# An antibody Fv against the thioredoxin domain of human DnaJ homolog subfamily C member 16

This site on the thioredoxin domain of human DnaJ homolog subfamily C member 16 posed a problem of mixed chemistry. Exposed tryptophan, phenylalanine and isoleucine side chains lay among acidic and basic ones, so an antibody had to cover a hydrophobic surface while accommodating charges of both signs. All structures and binding outcomes described here were computed, and none was measured experimentally.

Target sequence: FYFDESFFHFPFNSERRDSIDEKYLLHFSHYVNEVVPDSFKKPYLIKITSDWCFSCIHIEPVWKEVIQELEELGVGIGVVHAGYERRLAHHLGAHSTPSILGIINGKISFFHNAVVRENLRQFVESLLP

Starting Fv: VH: QVQLVQSGAEVKKPGASVKVSCKASGYTFTYYVLNWMRQAPGQGLEWMGWINPYYGRTKYADKFQGRVTFTLDTSISTAYMELSRLRSDDTAVYYCARLPLDDEDKSDYWGQGTLVTVSS VL: DVVMTQSPLSLPVTLGQPASISCRSSQSIDDDDFLSYLHWYLQKPGQSPQLLIYKISNRASGVPDRFSGSGSGTDFTLKISRVEAEDVGVYYCMQASGETITFGQGTKLEIK

This is the structural model for those sequences.
């Protein structure tokens, strides 16, 4: 195995390395080999984000709150960093950041409402049969 | 009004380190990435990297990887760039800037520049 | 890594005449690709660089309409329809993608 650190450098400060983004970060191989198959058992909520994105920072408090709740309800959580995983972001159909999407049974659906707790909960519920 | 005010000129010997500060005012410091650039005398602009003050996340240009470190003091809205093991070809004006890299923010703000001279 | 190549590197121009600066990237820059940007900067003598054109063709606030940007793919052009004395300086194209940035070498515009 090998990864190329020349593309990204996270601060040595350990608090930043343990951020919520890092815990849920998806690489393309992880998406294909684990998330897609597991989406046949449970819904996934995925955020596509970047470090240059003002709106991504603005929604972060709401996102953190909501995903803790949803994860306890059995929802899979993923974060795609478009600066690192550009191919995966394009594969998922993202045209901007932030983008939020759900996956169930391998099928992608995009979230189009204001990023607030109730809208995200309703979106995830709408994915369920 | 947005301002980026940098620390004053420095003279260093080869092998030393330099730390340039960039104090931001007029906006919410943690909401915007800060980029660092430099410009050697009579030469073009060269990007060194960026820091995201919300996450503390950094990206360094390959040329500077291993010699440059970006840090923050968010309590005083200040970013720092430290370049180590200085050489004479590190003599340059160093800039911090907030660049239009997001469709929702077309603003462009540059610090006044900091001359760092490396001579024996 | 994306390489940005400007031409010419030196551009002497007679006042009132048009000027054109070319910028070529080593990788295609797609206008509808998010996190992908091409900007033009002007650095006047003794000043910090200033944004002139953002996203290929959009003039920054306060920039006169004699400045225009165009291009697609790997080829981009900045045009000045009638050069004025205040246009003297060094022009840079700047590419941003994948959260990295590359400047062209610069084009020094001077009055003959």
């Amino acid at each position: 195995f090998y990864f190329d650190e020349s593309f990204f450098h996270f601060p040595f400060n350990s608090e930043r390395r343990d951020s919520i983004d890092e815990k849920y970060l998806l690489h393309f191989s992880h998406y294909v080999n684990e998330v897609v198959p597991d989406s046949f058992k449970k819904p996934y909520l995925i955020k596509i984000t970047s470090d240059w994105c003002f709106s991504c920072i603005h929604i972060e408090p709401v996102w953190k709150e909501v995903i803790q709740e949803l994860e306890e309800l059995g929802v899979g959580i993923g974060v795609v960093h478009a600066g690192y995983e550009r191919r995966l972001a394009h594969h998922l159909g993202a045209h901007s950041t932030p983008s939020i999407l759900g996956i169930i049974n391998g099928k992608i659906s995009f979230f189009h409402n204001a990023v607030v707790r109730e809208n995200l909960r309703q979106f995830v519920e709408s994915l369920l049969p | 009004q947005v301002q980026l005010v940098q620390s004053g000129a420095e003279v260093k010997k080869p092998g030393a380190s330099v730390k340039v500060s960039c104090k931001a005012s007029g906006y919410t410091f943690t909401y915007y990435v800060l980029n660092w650039m430099r410009q050697a005398p009579g030469q073009g602009l060269e990007w060194m990297g960026w820091i995201n003050p919300y996450y503390g996340r950094t990206k360094y240009a390959d040329k500077f990887q291993g010699r440059v470190t970006f840090t923050l003091d968010t309590s005083i809205s200040t970013a720092y760039m430290e370049l180590s093991r200085l050489r004479s070809d590190d003599t340059a004006v160093y800039y911090c800037a907030r660049l239009p890299l997001d469709d929702e923010d077309k603003s462009d703000y540059w610090g006044q520049g900091t001359l760092v001279t490396v001579s024996s | 890594d994306v390489v940005m190549t400007q031409s010419p590197l030196s551009l002497p121009v007679t006042l009132g005449q048009p000027a054109s600066i070319s910028c070529r990237s080593s990788q295609s820059i797609d206008d509808d690709d998010f996190l992908s940007y091409l900007h033009w900067y002007l650095q006047k003598p003794g000043q910090s660089p200033q944004l002139l054109i953002y996203k290929i063709s959009n003039r920054a606030s306060g920039v006169p309409d004699r400045f225009s940007g165009s291009g697609s793919g790997t080829d981009f052009t900045l045009k000045i329809s009638r050069v004025e004395a205040e246009d003297v300086g060094v022009y840079y194209c700047m590419q941003a993608s994948g959260e990295t940035i590359t400047f062209g070498q610069g084009t020094k515009l001077e009055i003959k």

Numbering is sequential along each chain and follows no antibody scheme. Binder residues carry the label VH or VL, and unlabelled residues belong to the target.

In the starting model, the target's Trp52 was surrounded by VH Val33, VH Trp50, VH Leu101, VL Ala96, VL Glu99 and VL Ile101. CDR-H1 lay against Phe54 and Ile57, CDR-H2 met Asp51 and Glu60, and CDR-L1 reached Arg86, His90 and the loop from Ala94 to Thr97. Each design was made from the current lead, initially the starting Fv, and compared with it.

## The light-chain loops and CDR-H2

The first design carried VL p.Ser97Glu in CDR-L3, and predicted binding was stronger. The serine had only grazed Trp52 and Arg86, whereas the glutamate formed a salt bridge with Arg86. Its greater reach and negative charge probably suited this arginine, which projected from a target helix. This design became the current lead.

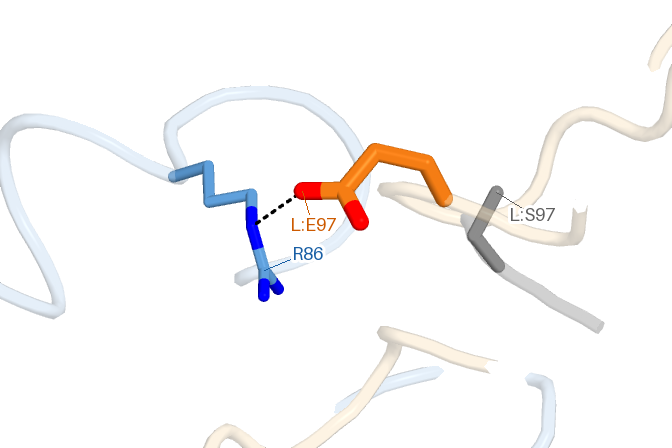
VL p.Ser97Glu is shown beside Arg86, with the old side chain in gray, the new one in orange and the target in blue. Each close-up shows one of several predicted models, with close polar atoms joined by dashes; the discussion ignores those that don't recur across predictions.

Combining VH p.Tyr54Phe and p.Arg57Asn with VL p.Leu35Phe and p.Thr100Ile made the modelled interaction far weaker. In the current lead, VH Tyr54 rested on Ile57 and Glu60, VH Arg57 paired with Asp51, VL Leu35 contacted Ser50, Trp52 and Ala82, and VL Thr100 skimmed Trp52. The mutant could not be placed reliably on the target, so its contacts were unknown, although asparagine could not have preserved a salt bridge.

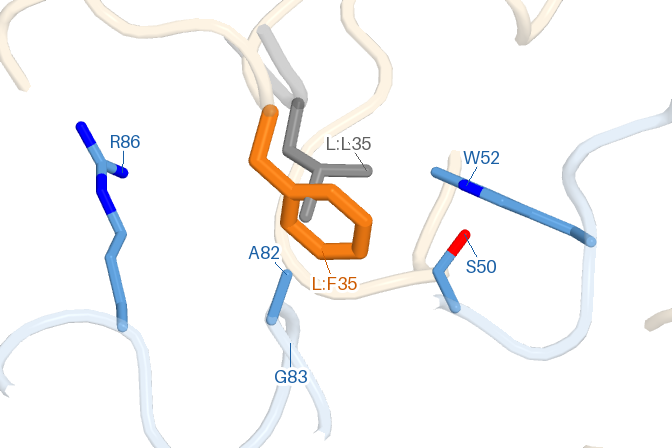
VL p.Leu35Phe is shown with Ser50, Trp52, Ala82, Gly83 and Arg86.

With VL p.Asp32Asn in CDR-L1, predicted binding was essentially unchanged. Neither side chain made a lasting contact with the target, which suggested that this charge mattered little. The mutation was not kept.

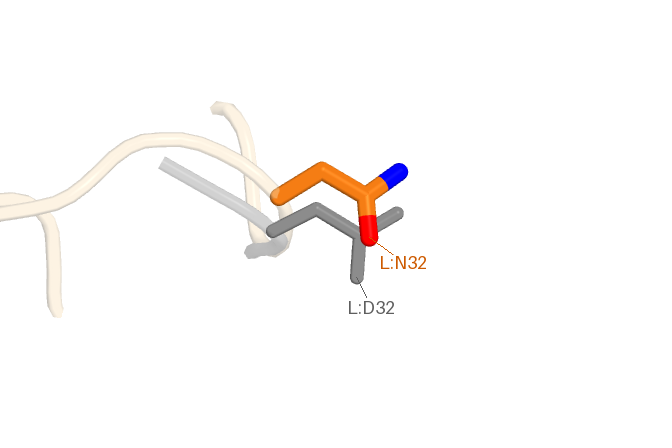
VL p.Asp32Asn is shown with no target residue near enough to draw.

The modelled interaction got weaker with VH p.Tyr54Leu in CDR-H2. Leucine still met Ile57 but no longer lay against Glu60. Nearby, VH Tyr55 lost its hydrogen bond and packing with Glu60, and VH Asn52 lost its hydrogen bond to the Asp51 backbone. The tyrosine at VH position 54 may therefore have helped to seat its neighbours, and it was retained.

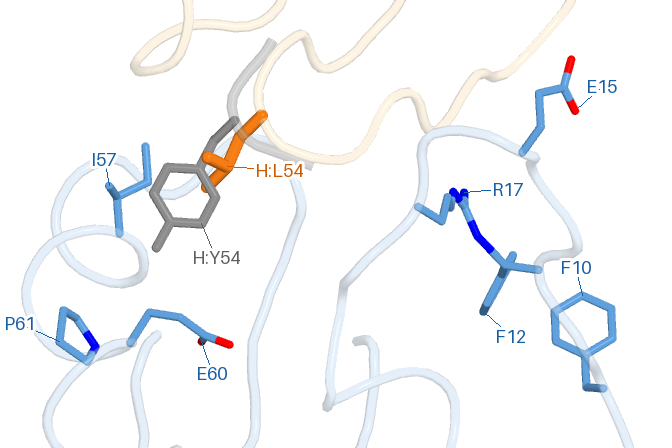
VH p.Tyr54Leu is shown among target residues including Ile57, Glu60 and Pro61.

A design with VL p.Asp31Glu, p.Ser36Met, p.Tyr37Met and p.Gly98Asp gave stronger predicted binding. Where the CDR-L3 glycine had only brushed Gly83 and Arg86, VL Asp98 lay against Arg86 and formed a salt bridge with it. In CDR-L1, VL Glu31 and VL Met37 had no persistent contact, and VL Met36 stayed at the fringe of Arg86.

The Fv shifted, bringing VL Leu35 onto Arg86 and costing VL Phe34 its backbone hydrogen bond to that residue. The new salt bridge was the likeliest benefit, though this design did not isolate it. All four mutations entered the current lead.

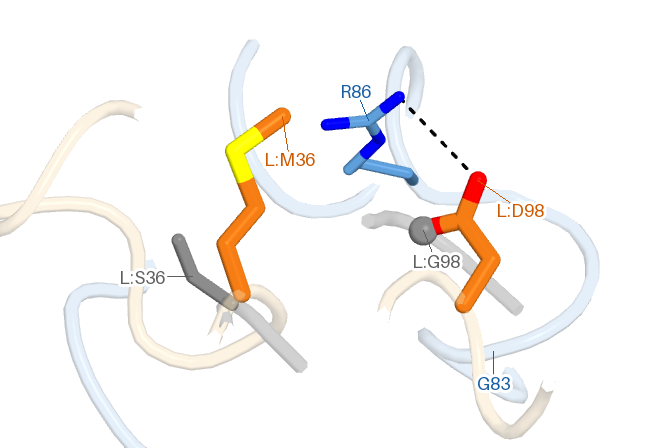
VL p.Gly98Asp and p.Ser36Met are shown with Gly83 and Arg86.

## The Arg86 helix and the surroundings of Trp52

After VL p.Asp33Thr in CDR-L1, predicted binding was far weaker. The aspartate had formed a salt bridge with Arg86 and a hydrogen bond with His90, while threonine scarcely reached Arg86. The Fv moved, separating VL Phe34 from Thr97 and VL Leu35 from Arg86. The carboxylate appeared to anchor this loop in a way the nearby CDR-L3 acids could not replace.

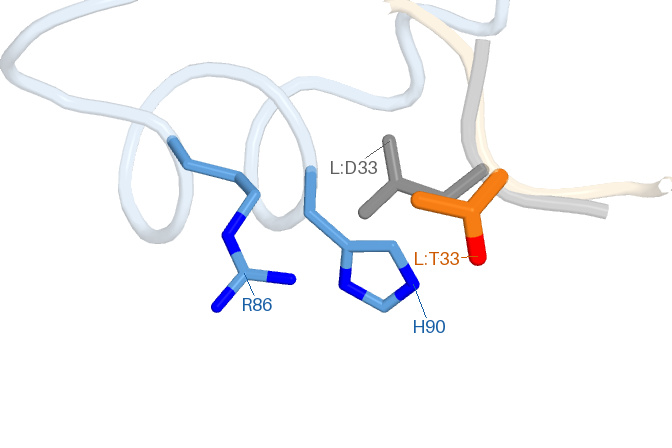
VL p.Asp33Thr is shown with Arg86 and His90.

The next design joined VH p.Arg57Tyr and p.Asp102Ile to VL p.Ala96Phe and p.Glu99Phe, and the modelled interaction got much weaker. VH Ile102 and both new phenylalanines contacted Trp52. However, VH Tyr57 gave up the salt bridge to Asp51, despite gaining a hydrogen bond to Glu22, and VL Phe99 lacked the glutamate's hydrogen bonds to the backbone of Asp51 and Trp52. In the shifted complex, hydrophobic contact apparently failed to repay these polar losses, though no single mutation could be blamed.

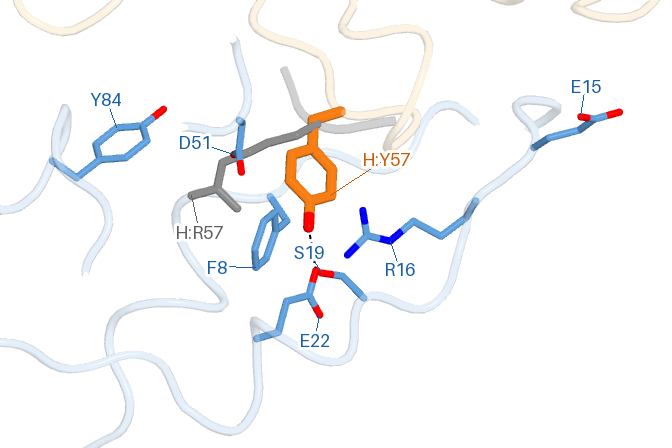
VH p.Arg57Tyr is shown with target residues including Phe8, Arg16, Glu22 and Asp51.

Predicted binding was weaker when VH p.Tyr32His accompanied VL p.Asp32Ser, p.Met37Gln and p.Asp98Gly. VH His32 stayed on Phe54, and VL Ser32 and VL Gln37 made little or no contact. Restoring VL Gly98 removed a salt bridge to Arg86, and VL Asp33 lost its hydrogen bond to His90 as the Fv moved. A looser hold on that helix was a plausible cause, and the current lead stood.

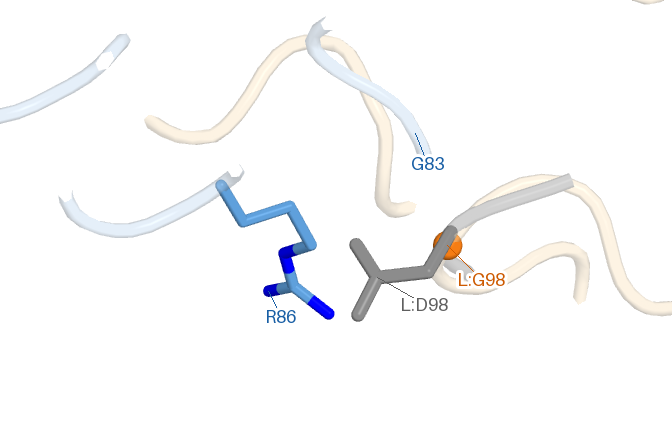
VL p.Asp98Gly is shown with Gly83 and Arg86.

On its own, VL p.Ile101Leu in CDR-L3 left the modelled interaction about as strong as before. Both isomers rested against Trp52, which seemed to tolerate either branching pattern. The design was not adopted.

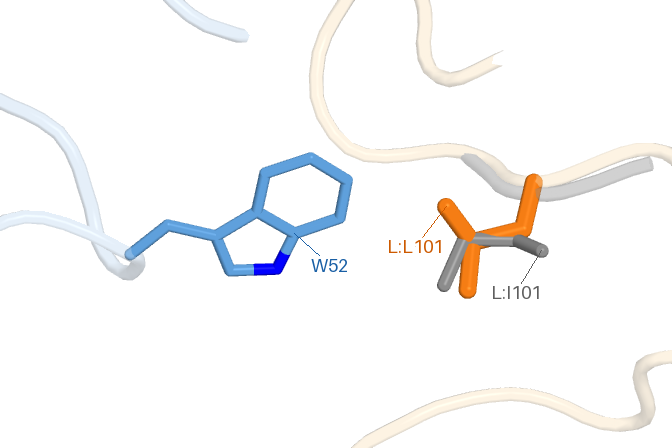
VL p.Ile101Leu is shown next to Trp52.

Together, VH p.Tyr31Met, p.Pro53Ile and p.Tyr55Lys and VL p.Phe34Val made predicted binding far weaker. VH Met31 kept contact with Ile57 and His58, and VH Ile53, like the proline, stayed clear of the target. VH Lys55 left Glu60 for salt bridges with Asp21 and Asp51, while the smaller VL Val34 no longer reached Ala82. The Fv also shifted. Losing aromatic packing on both sides of the site may have contributed, but the effects could not be separated.

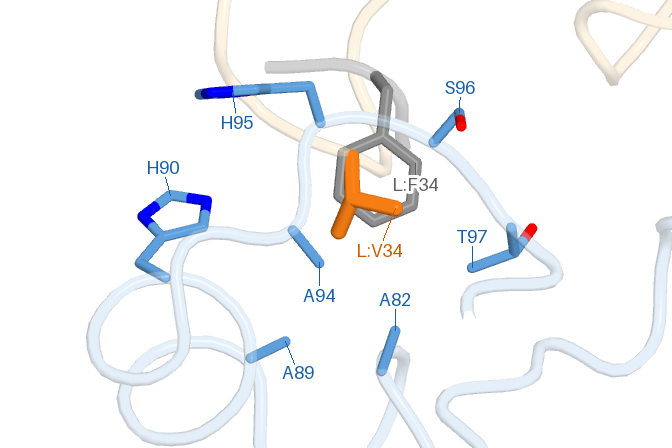
VL p.Phe34Val is shown with target residues including Ala82, His95, Ser96 and Thr97.

With VH p.Tyr32His, p.Pro100Leu and p.Lys106Asp plus VL p.Ile101Leu, the modelled interaction got slightly stronger. VH His32 touched Phe54 more lightly than the tyrosine had, VL Leu101 remained on Trp52, and neither mutated CDR-H3 position held a steady contact before or after.

Elsewhere, VH Asp102 and VL Met37 settled against Trp52, and VH Glu104 traded its hydrogen bond to Ser55 for packing against Phe54. A small rearrangement of CDR-H3 might have explained the gain, which could not be assigned to one mutation. All four were carried forward in the current lead.

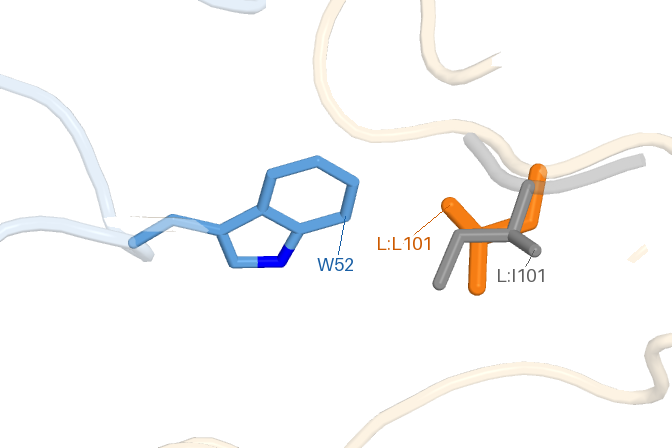
VL p.Ile101Leu is shown with Trp52.

A design combining VH p.Tyr31Asp with VL p.Leu35Phe, p.Glu97Ser and p.Asp98Gly had much weaker predicted binding. VH Asp31 lost Ile57 but hydrogen-bonded to His58, and VL Phe35 spread onto Ser50 and Gly83. CDR-L3 gave up its salt bridges to Arg86, leaving a hydrogen bond from VL Ser97. The lost charge pairing was a likely cause, although the other mutations may have added to it.

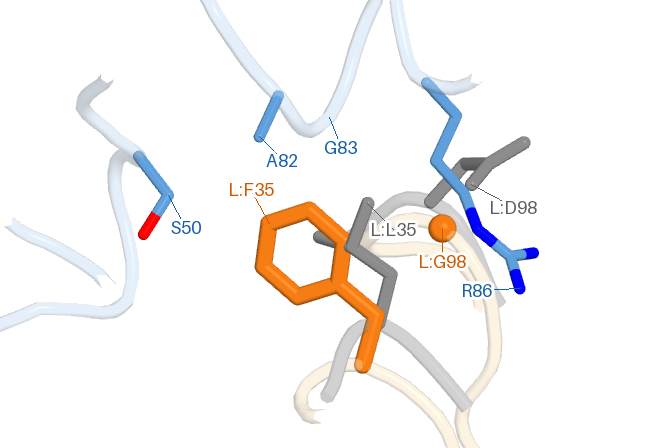
VL p.Leu35Phe and p.Asp98Gly are shown with Ser50, Ala82, Gly83 and Arg86.

## CDR-H2 beside Asp51, Glu60 and Tyr84

VH p.Lys59Phe made the modelled interaction weaker. Phenylalanine kept the lysine's contact with Tyr84 and added Phe12, while VL Glu99 came away from Gly83. These contacts did not clearly explain the result, and the lysine stayed.

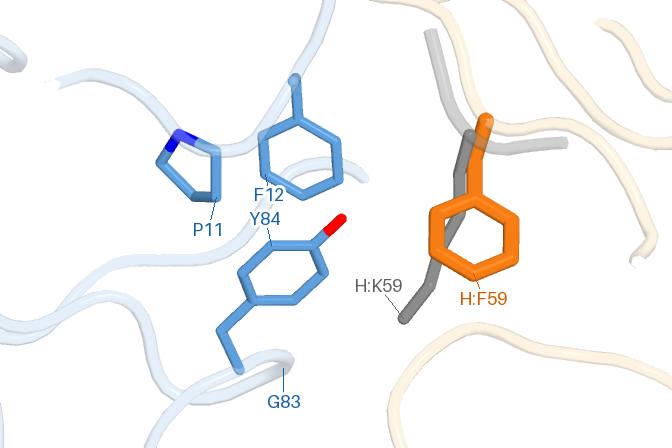
VH p.Lys59Phe is shown with Pro11, Phe12, Gly83 and Tyr84.

For VH p.Tyr54Phe alone, predicted binding was weaker than for the current lead. The ring still lay against Ile57 and Glu60, so its direct contacts offered no explanation. Since leucine had also fallen short, the whole tyrosine side chain seemed to matter, although no hydrogen bond from its hydroxyl was seen in the current lead.

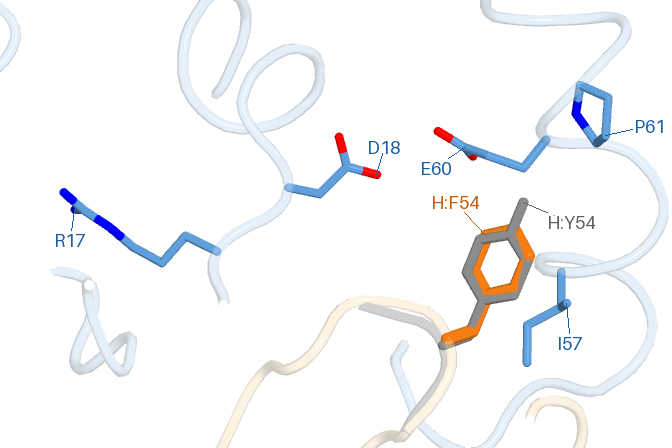
VH p.Tyr54Phe is shown with Arg17, Asp18, Ile57, Glu60 and Pro61.

The single mutation VH p.Arg57Val left the modelled interaction far weaker. Arginine had rested against Phe10 and formed a salt bridge with Asp51. Valine instead met Arg17 and Asp18 in a shifted complex, where VH Asn52 lost its hydrogen bond to the Asp51 side chain and VH Lys59 left Tyr84. A long, positive partner for Asp51 appeared important, consistent with the earlier combinations that had put asparagine or tyrosine here.

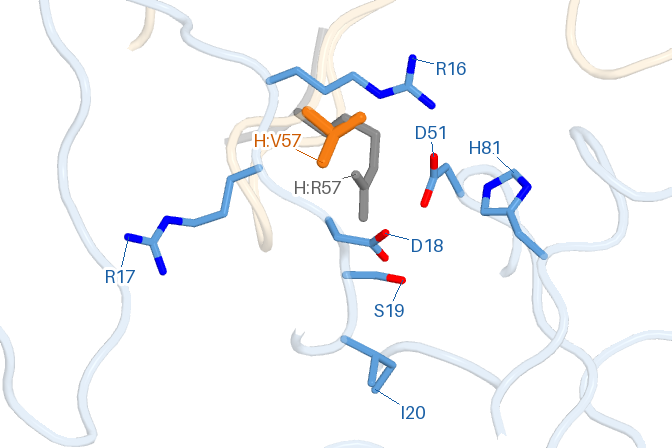
VH p.Arg57Val is shown with target residues including Arg17, Asp18 and Asp51.

## The surface from Ala82 to Thr97

Introducing VL p.Phe34Lys into CDR-L1 gave weaker predicted binding. Phenylalanine had spanned Ala82, His95, Ser96 and Thr97, but lysine retained only Ser96, and VL Leu35 slipped off Arg86. A broad ring probably covered this surface better than a flexible charged chain or the valine tried earlier.

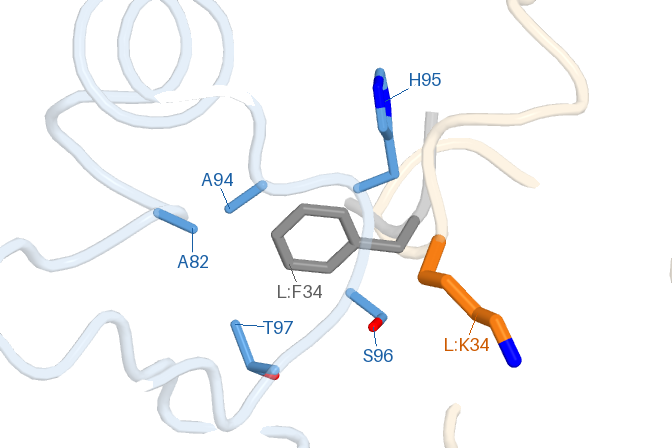
VL p.Phe34Lys is shown with Ala82, Ala94, His95, Ser96 and Thr97.

Further along that loop, VL p.Met36Thr made no appreciable difference to predicted binding. Methionine had made only glancing contact with Arg86, and threonine made none that persisted, so there was presumably little to lose. The current lead kept its methionine.

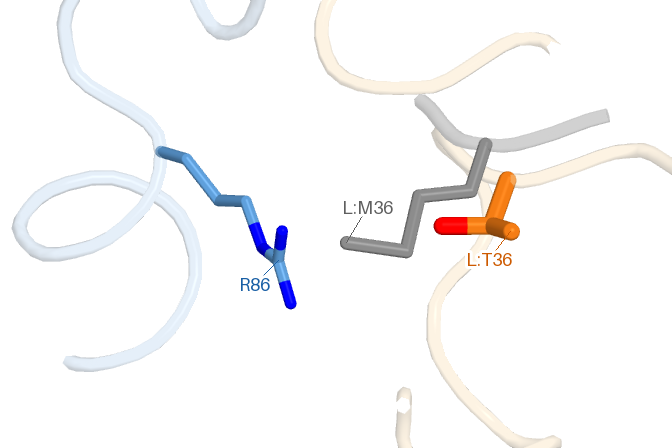
VL p.Met36Thr is shown near Arg86.

When VH p.Trp50Tyr, p.Lys59Val and p.Leu101Arg were combined with VL p.Leu35Lys, the modelled interaction got far weaker. VH Tyr50 still contacted Trp52 and gained a hydrogen bond to Asp51, but VH Val59 hardly reached Tyr84, and VH Arg101 lay on Phe54 where leucine had covered Trp52. VL Lys35 lost Ala82 and put a positive charge beside Arg86. The Fv shifted, and both charge repulsion and poorer enclosure of Trp52 were plausible causes.

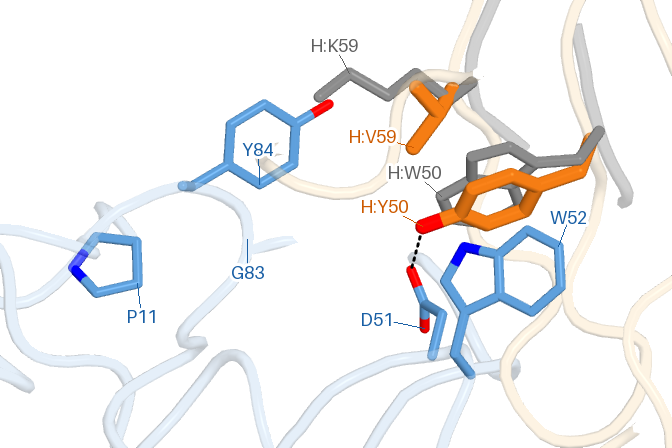
VH p.Trp50Tyr and p.Lys59Val are shown with Pro11, Asp51, Trp52, Gly83 and Tyr84.

Made by itself, the reversion VL p.Asp98Gly resulted in weaker predicted binding. Glycine lost the aspartate's packing and salt bridge with Arg86, and VL Leu35 also drew away from that arginine. This isolated a contribution previously seen only in combinations, and VL Asp98 was retained.

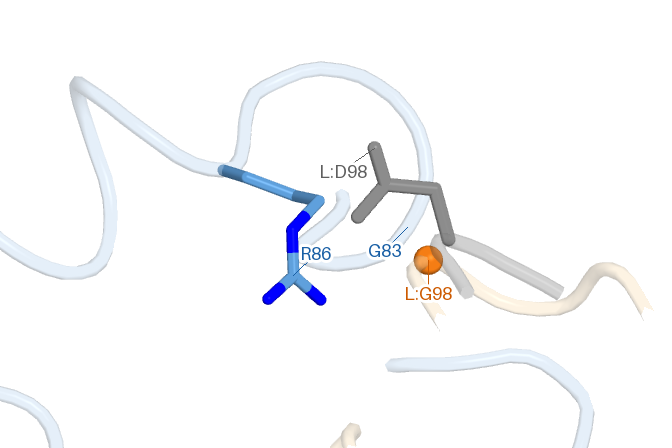
VL p.Asp98Gly is shown beside Gly83 and Arg86.

## The interface as a whole

The best design was the lead established by VH p.Tyr32His, p.Pro100Leu and p.Lys106Asp with VL p.Ile101Leu. It also inherited VL p.Asp31Glu, p.Ser36Met, p.Tyr37Met, p.Ser97Glu and p.Gly98Asp. Its predicted binding was far stronger than that of the starting Fv, and its interface was modelled with confidence.

Final Fv: VH: QVQLVQSGAEVKKPGASVKVSCKASGYTFTYHVLNWMRQAPGQGLEWMGWINPYYGRTKYADKFQGRVTFTLDTSISTAYMELSRLRSDDTAVYYCARLLLDDEDDSDYWGQGTLVTVSS VL: DVVMTQSPLSLPVTLGQPASISCRSSQSIDEDDFLMMLHWYLQKPGQSPQLLIYKISNRASGVPDRFSGSGSGTDFTLKISRVEAEDVGVYYCMQAEDETLTFGQGTKLEIK

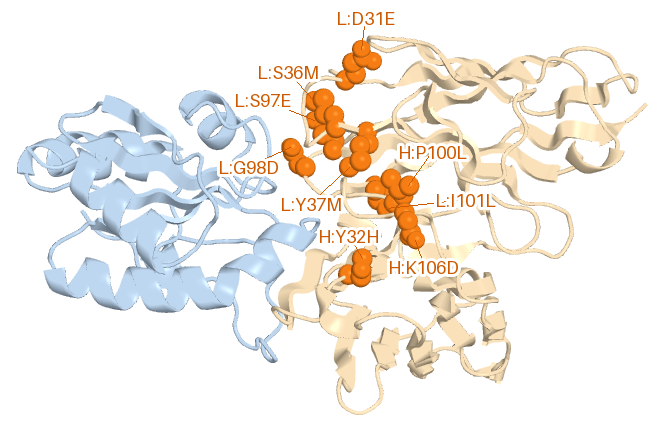
The final complex is shown with the target in pale blue, the binder in pale orange and the side chains that differ from the start as orange spheres.

The predictions most clearly favored acidic side chains around Arg86. Single mutations supported each of VL Asp33, VL Glu97 and VL Asp98. Beside them, the preferred residues were the aromatic VL Phe34, across Ala82 and His95 to Thr97, and the aliphatic VL Leu35, although the latter was varied only in combinations.

In CDR-H2, the predictions favored the positive VH Arg57 opposite Asp51, tyrosine over leucine or phenylalanine at VH position 54, and lysine over phenylalanine at VH position 59. The best design also kept hydrogen bonds from VH Asn52 to Asp51, from VH Tyr55 to Glu60 and from VL Glu99 to the target backbone. Around Trp52 it had a largely hydrophobic lining, including VH Val33, VH Trp50, VH Leu101 and VL Ala96, with either leucine or isoleucine acceptable at VL position 101.

Peripheral VL positions 32 and 36 tolerated the single mutations tried. The predictions disfavored removing the charged partners of Arg86 or Asp51 and replacing the ring of VL Phe34. On the less direct evidence of combined mutations, they also argued against placing a positive charge beside Arg86 or trading polar anchors for hydrophobic bulk.